# A nanobody against a Flavobacteriaceae KTSC domain-containing protein

The surface this nanobody covers on its target, a KTSC domain-containing protein from Flavobacteriaceae, takes in the N-terminal residues, a largely hydrophobic patch of central strands, and a C-terminal stretch rich in aromatic side chains.

Target sequence: MKAMRWVTYPLSQPEESGLYVVNFKTHNVYMTVLSFFDKNTKKWYDSNDREKLIEGINAFNPFKITYYVHP

Starting nanobody: EVQLVESGGGVVQPGGSLRLSCAASGFTEGYIIDYWYRQAAGIERELIASITSDGITNYVDSVKGRFTISRDNSENTMYLQMNSLRAEDTGLYYCARLIIIFEDDEPGTAPAYMYWGQGTLVTVSS

A model of the two together, with the target as the first chain:
């Protein structure tokens, strides 16, 4: 069983715009999801809605994700 | 081919309990994040709970302390134990599985596949 490899955000940032596995924290709630990082705005968005911000990102996995929706 | 099938939904009175199951079939390799979502009528589907391959569980505030996500790896099944149910918990509950394949010889990118169940209905009504 492998643990997720985390890079601390915002101390480090993804090198490219794209989808990443992220962790976000609000109070005592933590969630691990896919999120889109926009390198130009430095903001994170819902993986399915580029107008919906995800706030509180504290870590990301540095692998850029190619996302496949089950047919 | 991965398939997810939810079960355990039904009608329950406020304060009651239900246990939802999500049985996964098909071969699964990779890093897995399993989720429960719910959708009330006229509202967007919302993420309520998650469990990772390394057993880390998380919940949104509205269900924390009342709902428990768990997984039985020997049965490839995850569960949502729902206690102290309220009318606002009524909705269609979906499980979802995100599979991420980290390749040893292709660093920098990884494919990820999202699978959804069909949903199981939970009605909390007096």
């Amino acid at each position: 069983m492998k643990a997720m490899r985390w890079v601390t955000y915002p101390l480090s940032q993804p090198e490219e715009s794209g989808l990443y596995v992220v962790n976000f924290k609000t109070h005592n709630v933590y969630m691990t999801v896919l999120s889109f990082f926009d390198k130009n705005t430095k903001k994170w968005y819902d993986s399915n809605d580029r107008e919906k911000l995800i706030e509180g990102i504290n870590a990301f996995n540095p692998f850029k994700i190619t996302y496949y929706v089950h047919p | 081919e991965v398939q997810l099938v939810e079960s355990g939904g039904g009608v329950v009175q406020p304060g009651g309990s239900l246990r939802l199951s999500c049985a996964a079939s098909g071969f699964t390799e990779g890093y897995i994040i399993d989720y429960w979502y719910r959708q009330a009528a006229g509202i967007e589907r919302e993420l309520i709970a998650s469990i990772t391959s390394d057993g880390i569980t998380n919940y949104v505030d509205s269900v924390k302390g009342r709902f428990t996500i768990s997984r039985d790896n020997s049965e490839n099944t995850m569960y949502l134990q729902m206690n102290s149910l309220r009318a606002e918990d009524t909705g269609l509950y979906y499980c979802a599985r995100l599979i991420i394949i980290f390749e040893d010889d292709e660093p920098g990118t990884a494919p990820a596949y999202m699978y959804w169940g069909q949903g199981t209905l939970v009605t909390v009504s007096s």

All structures and binding effects here are computed, and none is measured. Each mutant is built on the running best and compared with it. Swaps are always in the nanobody, and target residues are identified as such.

## CDR3 and the target's C-terminal stretch

Due to Y59F, T109D and P111R, the predicted interaction is reinforced. T109 only grazes target F63 and K64, whereas D109 rests against target T66. P111 lies on target Y68, and R111 lies on target Y67 instead. Nearby, A112 trades its backbone hydrogen bonds with target T66 and Y68 for pairing with target Y67, and settles against target I65 and Y68, while Y113 leaves target Y68. F59 in CDR2 stays peripheral. Removing proline may let CDR3 align differently along the target strand, though no swap is isolated. This mutant becomes the running best.

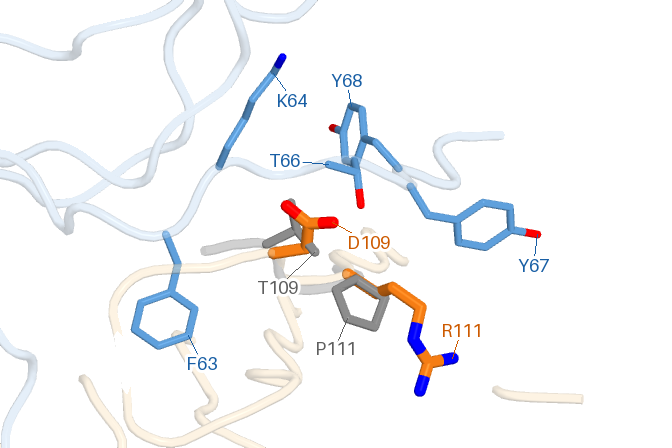
T109D and P111R, with old side chains in gray, new ones in orange, and target F63, K64, T66, Y67 and Y68 in blue. Each close-up shows one of several predicted models, with close polar atoms joined by dashes; the text follows the consensus of the predictions, so the two can differ.

The short version for L98V, I100V and F102L: much worse predicted binding. The valines still reach target L34 and V21, respectively. F102, however, spans target M4, N61 and F63, and leucine keeps only the last. A110 picks up target I65, but shrinking these hydrophobic side chains together probably leaves CDR3 loosely packed. The running best stays.

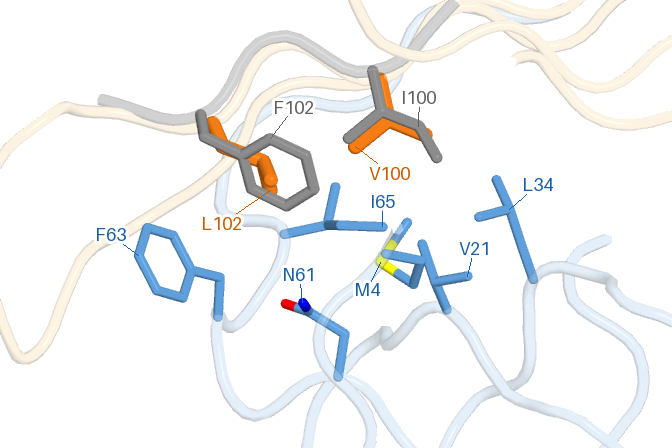
F102L and I100V among target M4, V21, L34, N61, F63 and I65.

The combined Y31W, N58Y and A110M change is predicted to hurt binding badly. W31 adds target W6 and T32 to the contact with target M4, and Y58 exchanges target Y30 for V29. M110 pushes against target N61, F63 and I65, and its backbone pairing moves from target K64 and T66 to T66 and Y67. The whole nanobody shifts, with F102 leaving target N61 and F63 for target K2. Methionine may be taking the space F102 occupied, although all three swaps add bulk. None is kept.

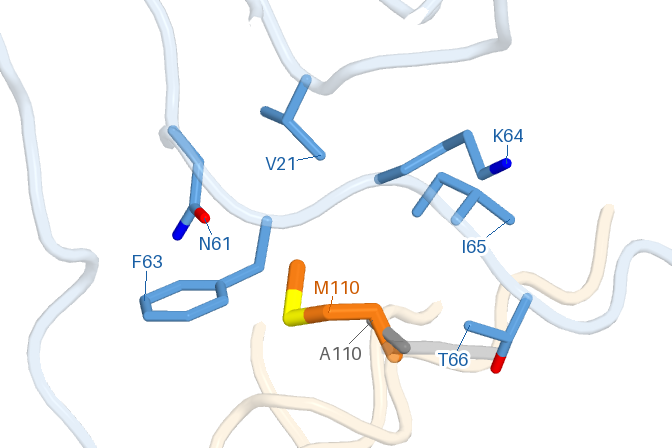
A110M with target V21, N61, F63, K64, I65 and T66.

Due to D104I, R111K and Y113K, the modelled interaction is undermined. Position 104 has no lasting target contact with either side chain, and K111 lies on target Y67 as arginine does. Y113 covers target Y67 and V69, but lysine retains only target V69. Losing that aromatic packing is a plausible cost, despite a new contact between framework D61 and target N28. The swaps are dropped.

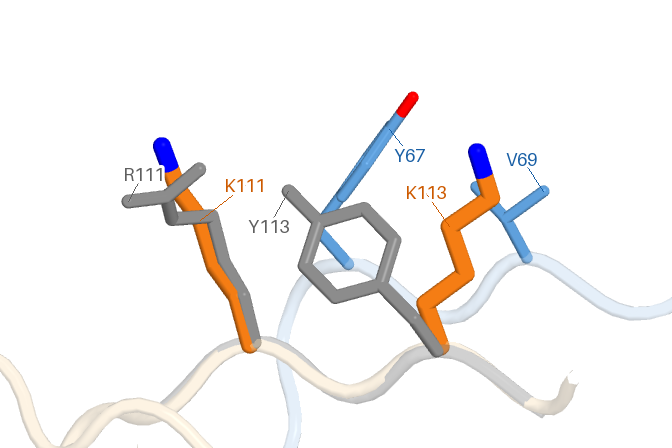
Y113K and R111K beside target Y67 and V69.

For D109V with R111P, the short version is that binding is expected to worsen. Valine only brushes target T66, where aspartate sits firmly, and position 111 moves from target Y67 back to Y68. A112 resumes its starting backbone bonds with target T66 and Y68 and loses target I65. I100 also leaves target V21, and the salt bridge from framework E44 to target K52 breaks. The return of the old pairing supports the idea that proline sets a less favorable alignment. D109 and R111 remain.

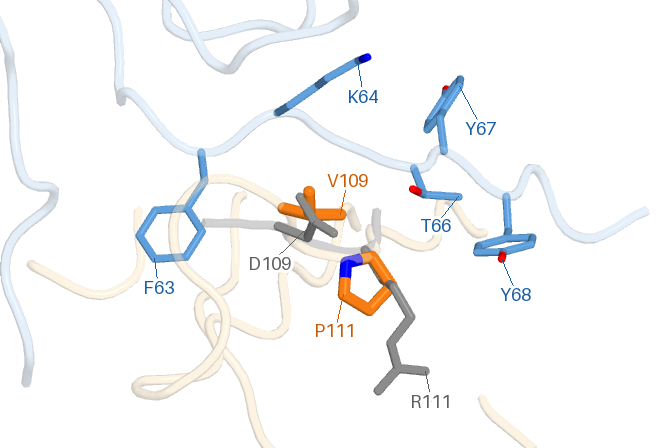
D109V and R111P with target F63, K64, T66, Y67 and Y68.

## CDR1, CDR2 and the CDR3 strand

The D54F, G108P and M114K change helps predicted binding. In CDR2, D54 touches target A3, and phenylalanine extends that reach to target M1, a good nonpolar partner for a ring. P108 gives up glycine's backbone bond with target K64 and leans on target F63. K114 loses methionine's contact with target H70 but keeps the packing on target Y68 and the backbone bond with target V69. Elsewhere, Y35 gains target V33, V60 gains target H27, and N58 moves from target Y30 to V29. Added nonpolar contact may explain the gain, and all three swaps enter the running best.

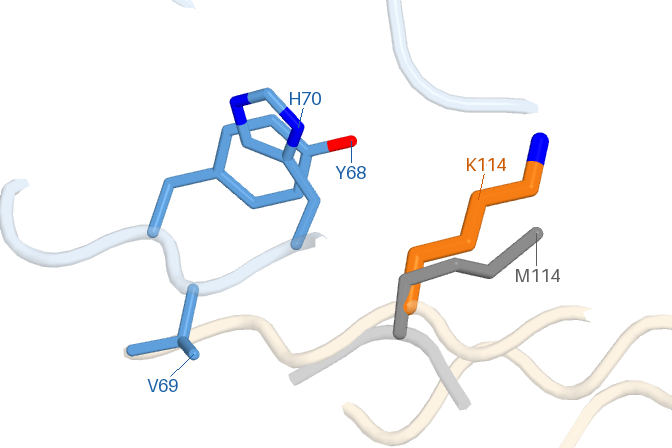
M114K beside target Y68, V69 and H70.

Due to E29S and T52N, the computed interaction is strengthened. Neither position, in CDR1 and CDR2 respectively, holds a steady contact with the target before or after, so the contacts do not explain the result. Both swaps are carried forward.

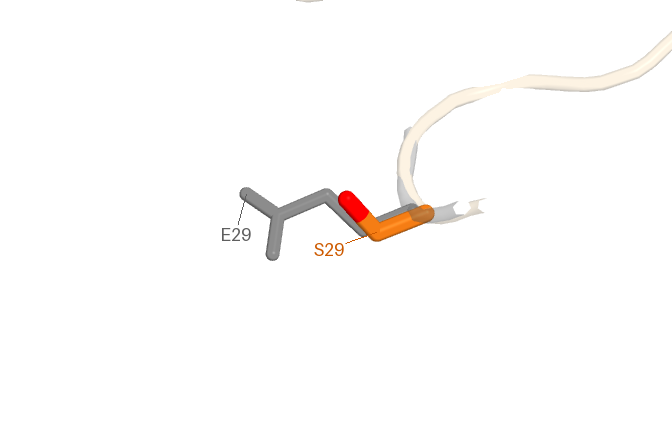
E29S, with no target residue near enough to be drawn.

In short, F59Y with D109H means worse predicted binding. Position 59 skims target V29 and M31 with either ring. H109 still touches target T66 but lacks aspartate's hydrogen bond to it, which may account for part of the loss. Y35 and V60 also let go of target V33 and H27, and N58 slips from target V29 back to Y30. The running best is unchanged.

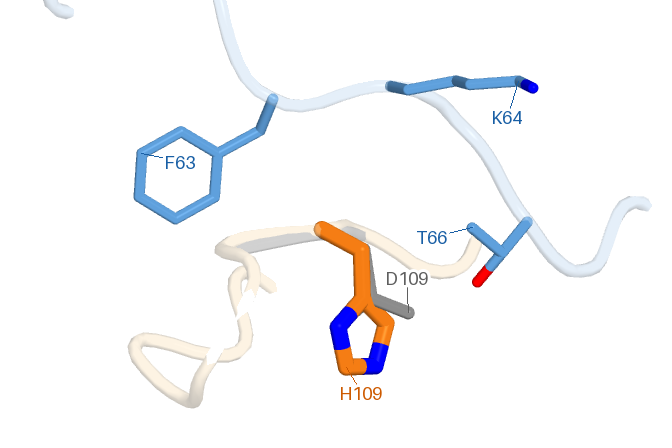
D109H near target F63, K64 and T66.

The F54S, P108M and A112M change is expected to hurt binding severely. In the running best, F54 covers target M1, K2 and A3, and P108 meets target F63. A112 tucks against target L34, I65 and Y68 while its backbone pairs with target Y67 and V69. The mutant cannot be placed reliably on the target, so its contacts are unknown. Methionine may be too large for alanine's niche, and serine offers little to replace the ring at 54. The mutant is set aside.

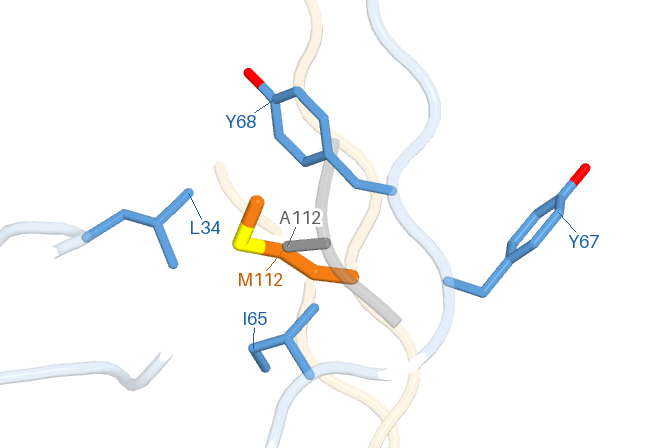
A112M with target L34, I65, Y67 and Y68.

Due to Y31M and S50M, the predicted interaction is weakened. Y31 lies against target M1 and M4, and its replacement lies against target A3 and M4. S50 hardly reaches target M31, whereas M50 presses on target M31 and T32. N58 gains a hydrogen bond to the backbone of target Y30, but Y35 loses target V33. The new contacts may not make up for the missing ring, or M50 may crowd its neighbors. Neither swap is kept.

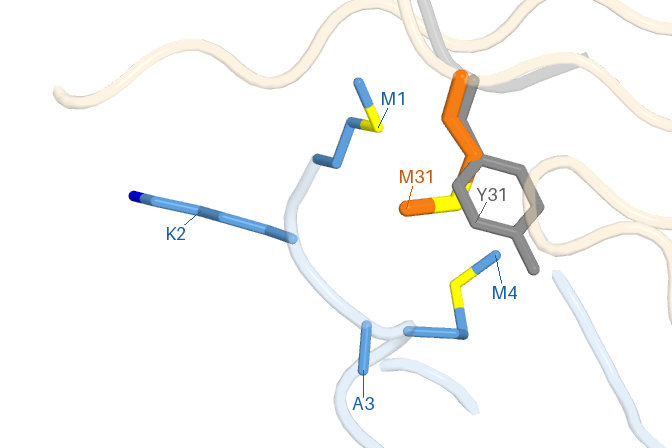
Y31M beside target M1, K2, A3 and M4.

The short version for F54D, F59Y and P108G: far worse computed binding. Each swap restores a starting residue. D54 keeps target A3 but loses target M1 and K2, and neighboring S53 loses target M1 too. G108 recovers its backbone bond with target K64 at the expense of packing on target F63. Y59 stays marginal, while Y35 leaves target V33 and N58 moves from target V29 to Y30. Since K114 is still present, this suggests that F54, F59 and P108 matter as a group. They stay in the running best.

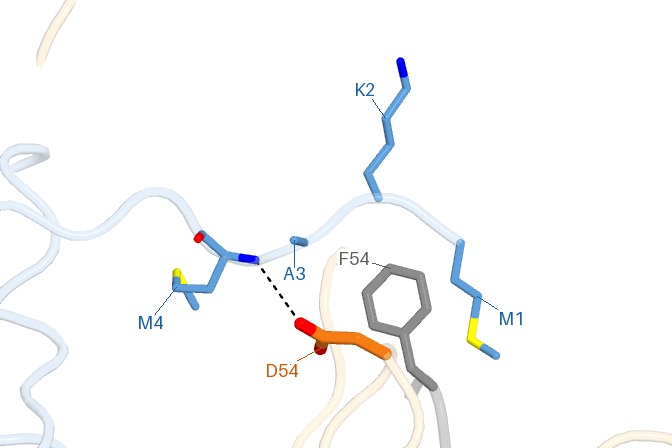
F54D with target M1, K2, A3 and M4.

## CDR3, CDR1 and the target's strands

The F102Y and Y115F change hurts modelled binding. Y102 keeps target N61 and F63 and adds a hydrogen bond to target N61, but loses target M4. Position 115 rests on target P71 with or without its hydroxyl. A buried hydroxyl must shed water, so the new bond at 102 may not repay that cost and the lost packing, though Y115F could also contribute. Both swaps are dropped.

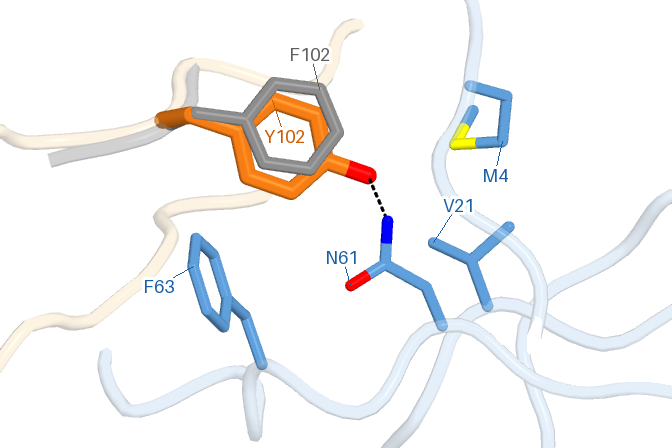
F102Y among target M4, V21, N61 and F63.

Due to D109T, R111Y and A112L, the predicted interaction is deeply undermined. No dependable pose emerges. The swaps alter residues that hydrogen-bond to target T66, lie on target Y67 and fit against target L34, I65 and Y68. As with A112M, a larger side chain at 112 accompanies the loss of the pose, which suggests tight space, although neither swap is tested alone. The running best stands.

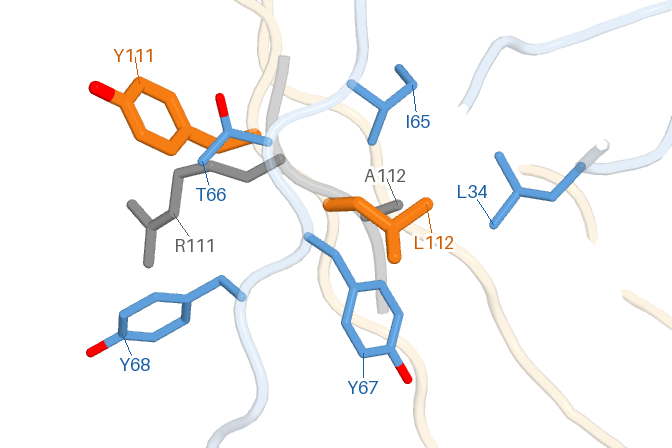
A112L and R111Y with target L34, I65, T66, Y67 and Y68.

For D109E and R111E, the short version is that binding is predicted to be much worse. E109 keeps the negative charge but loses the hydrogen bond and packing with target T66, merely grazing target F63 and K64. Position 111 moves from target Y67 to Y68. A112 loses target Y68 and its backbone bond with target V69, and Y35 loses target V33. P108 gains a backbone bond with target K64, and A110 gains contact with target F63. The longer acid at 109, the charge reversal at 111, or both appear to unseat the strand. Neither is retained.

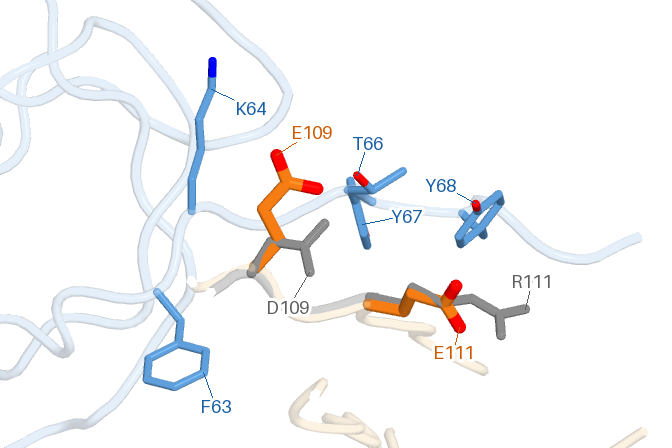
D109E and R111E beside target F63, K64, T66, Y67 and Y68.

The G30D and L98E change is predicted to hurt binding greatly. G30 only brushes target M1, while L98 sits against target L34, and the mutant has no trustworthy pose to compare. Burying a carboxylate against a leucine is a probable cost, though replacing a flexible glycine could also distort CDR1. The mutant is discarded.

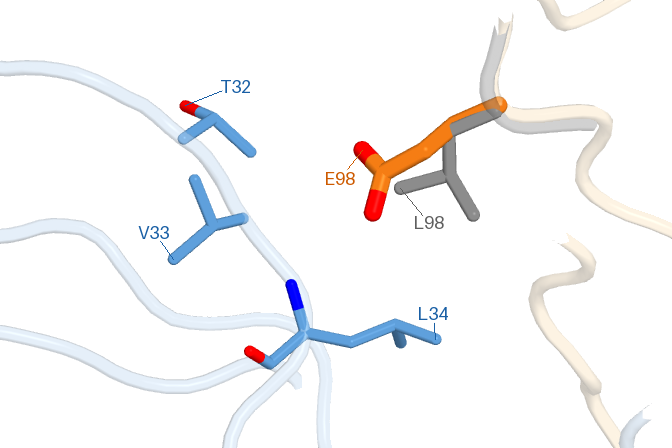
L98E, laid onto the earlier design's pose, with target T32, V33 and L34.

Due to Y31T and Y35T, the computed interaction is sharply undermined. Y31 covers target M1 and M4, and Y35 hydrogen-bonds to the backbone of target T32 while touching target V33. The mutant's placement is too uncertain to give new contacts, but threonine is probably too short for either role. Both tyrosines stay.

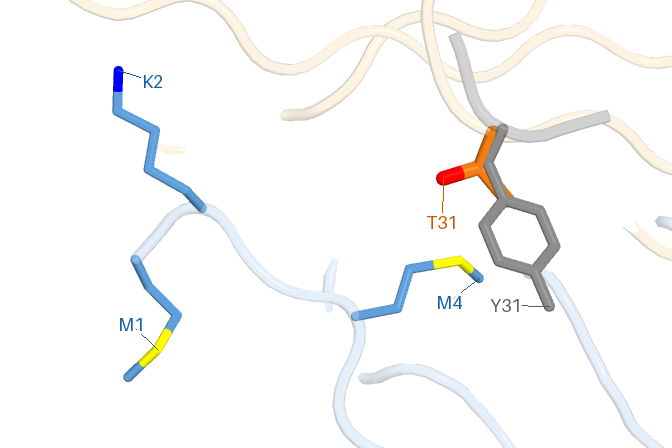
Y31T near target M1, K2 and M4.

## The whole interface

The best design overall carries E29S, T52N, D54F, Y59F, G108P, T109D, P111R and M114K. It is predicted to bind far better than the start, and its interface is modelled with confidence.

Final nanobody: EVQLVESGGGVVQPGGSLRLSCAASGFTSGYIIDYWYRQAAGIERELIASINSFGITNFVDSVKGRFTISRDNSENTMYLQMNSLRAEDTGLYYCARLIIIFEDDEPPDARAYKYWGQGTLVTVSS

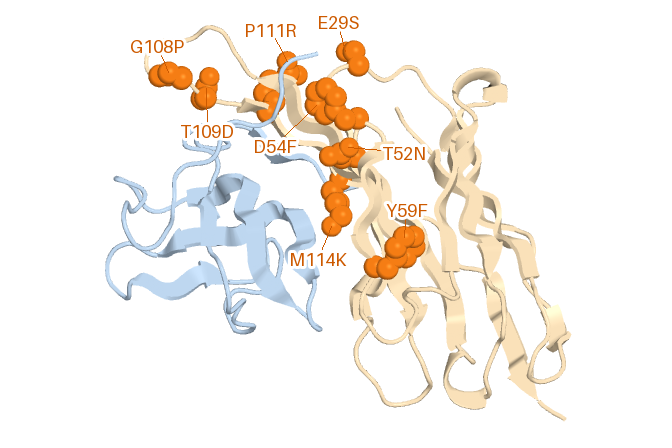
The final complex, with the target in pale blue, the nanobody in pale orange and side chains that differ from the start as orange spheres.

Because every mutant combines swaps, preferences at single positions are inferences. The predictions favor a CDR3 that pairs backbone to backbone with the target's C-terminal stretch, using small alanines at 110 and 112. Around them, they favor proline at 108 on target F63, a short hydrogen-bonding aspartate at 109 by target T66, and arginine at 111 and tyrosine at 113 along target Y67.

They also favor full-sized hydrophobic side chains, with L98 on target L34, I100 on target V21 and F102 across target M4, N61 and F63. The target's N-terminus appears to suit aromatic rings at nanobody positions 31 and 54, and Y35 has the reach to bond with the backbone of target T32. S29, N52, F59 and K114 all accompany predicted gains, without a clear role in them.

The predictions argue against bulk at 110 or 112, proline or glutamate at 111, replacing D109, charge at 98, and trimming the aromatic and hydrophobic side chains. On this target, a new contact or hydrogen bond tends not to help predicted binding when it displaces that packing.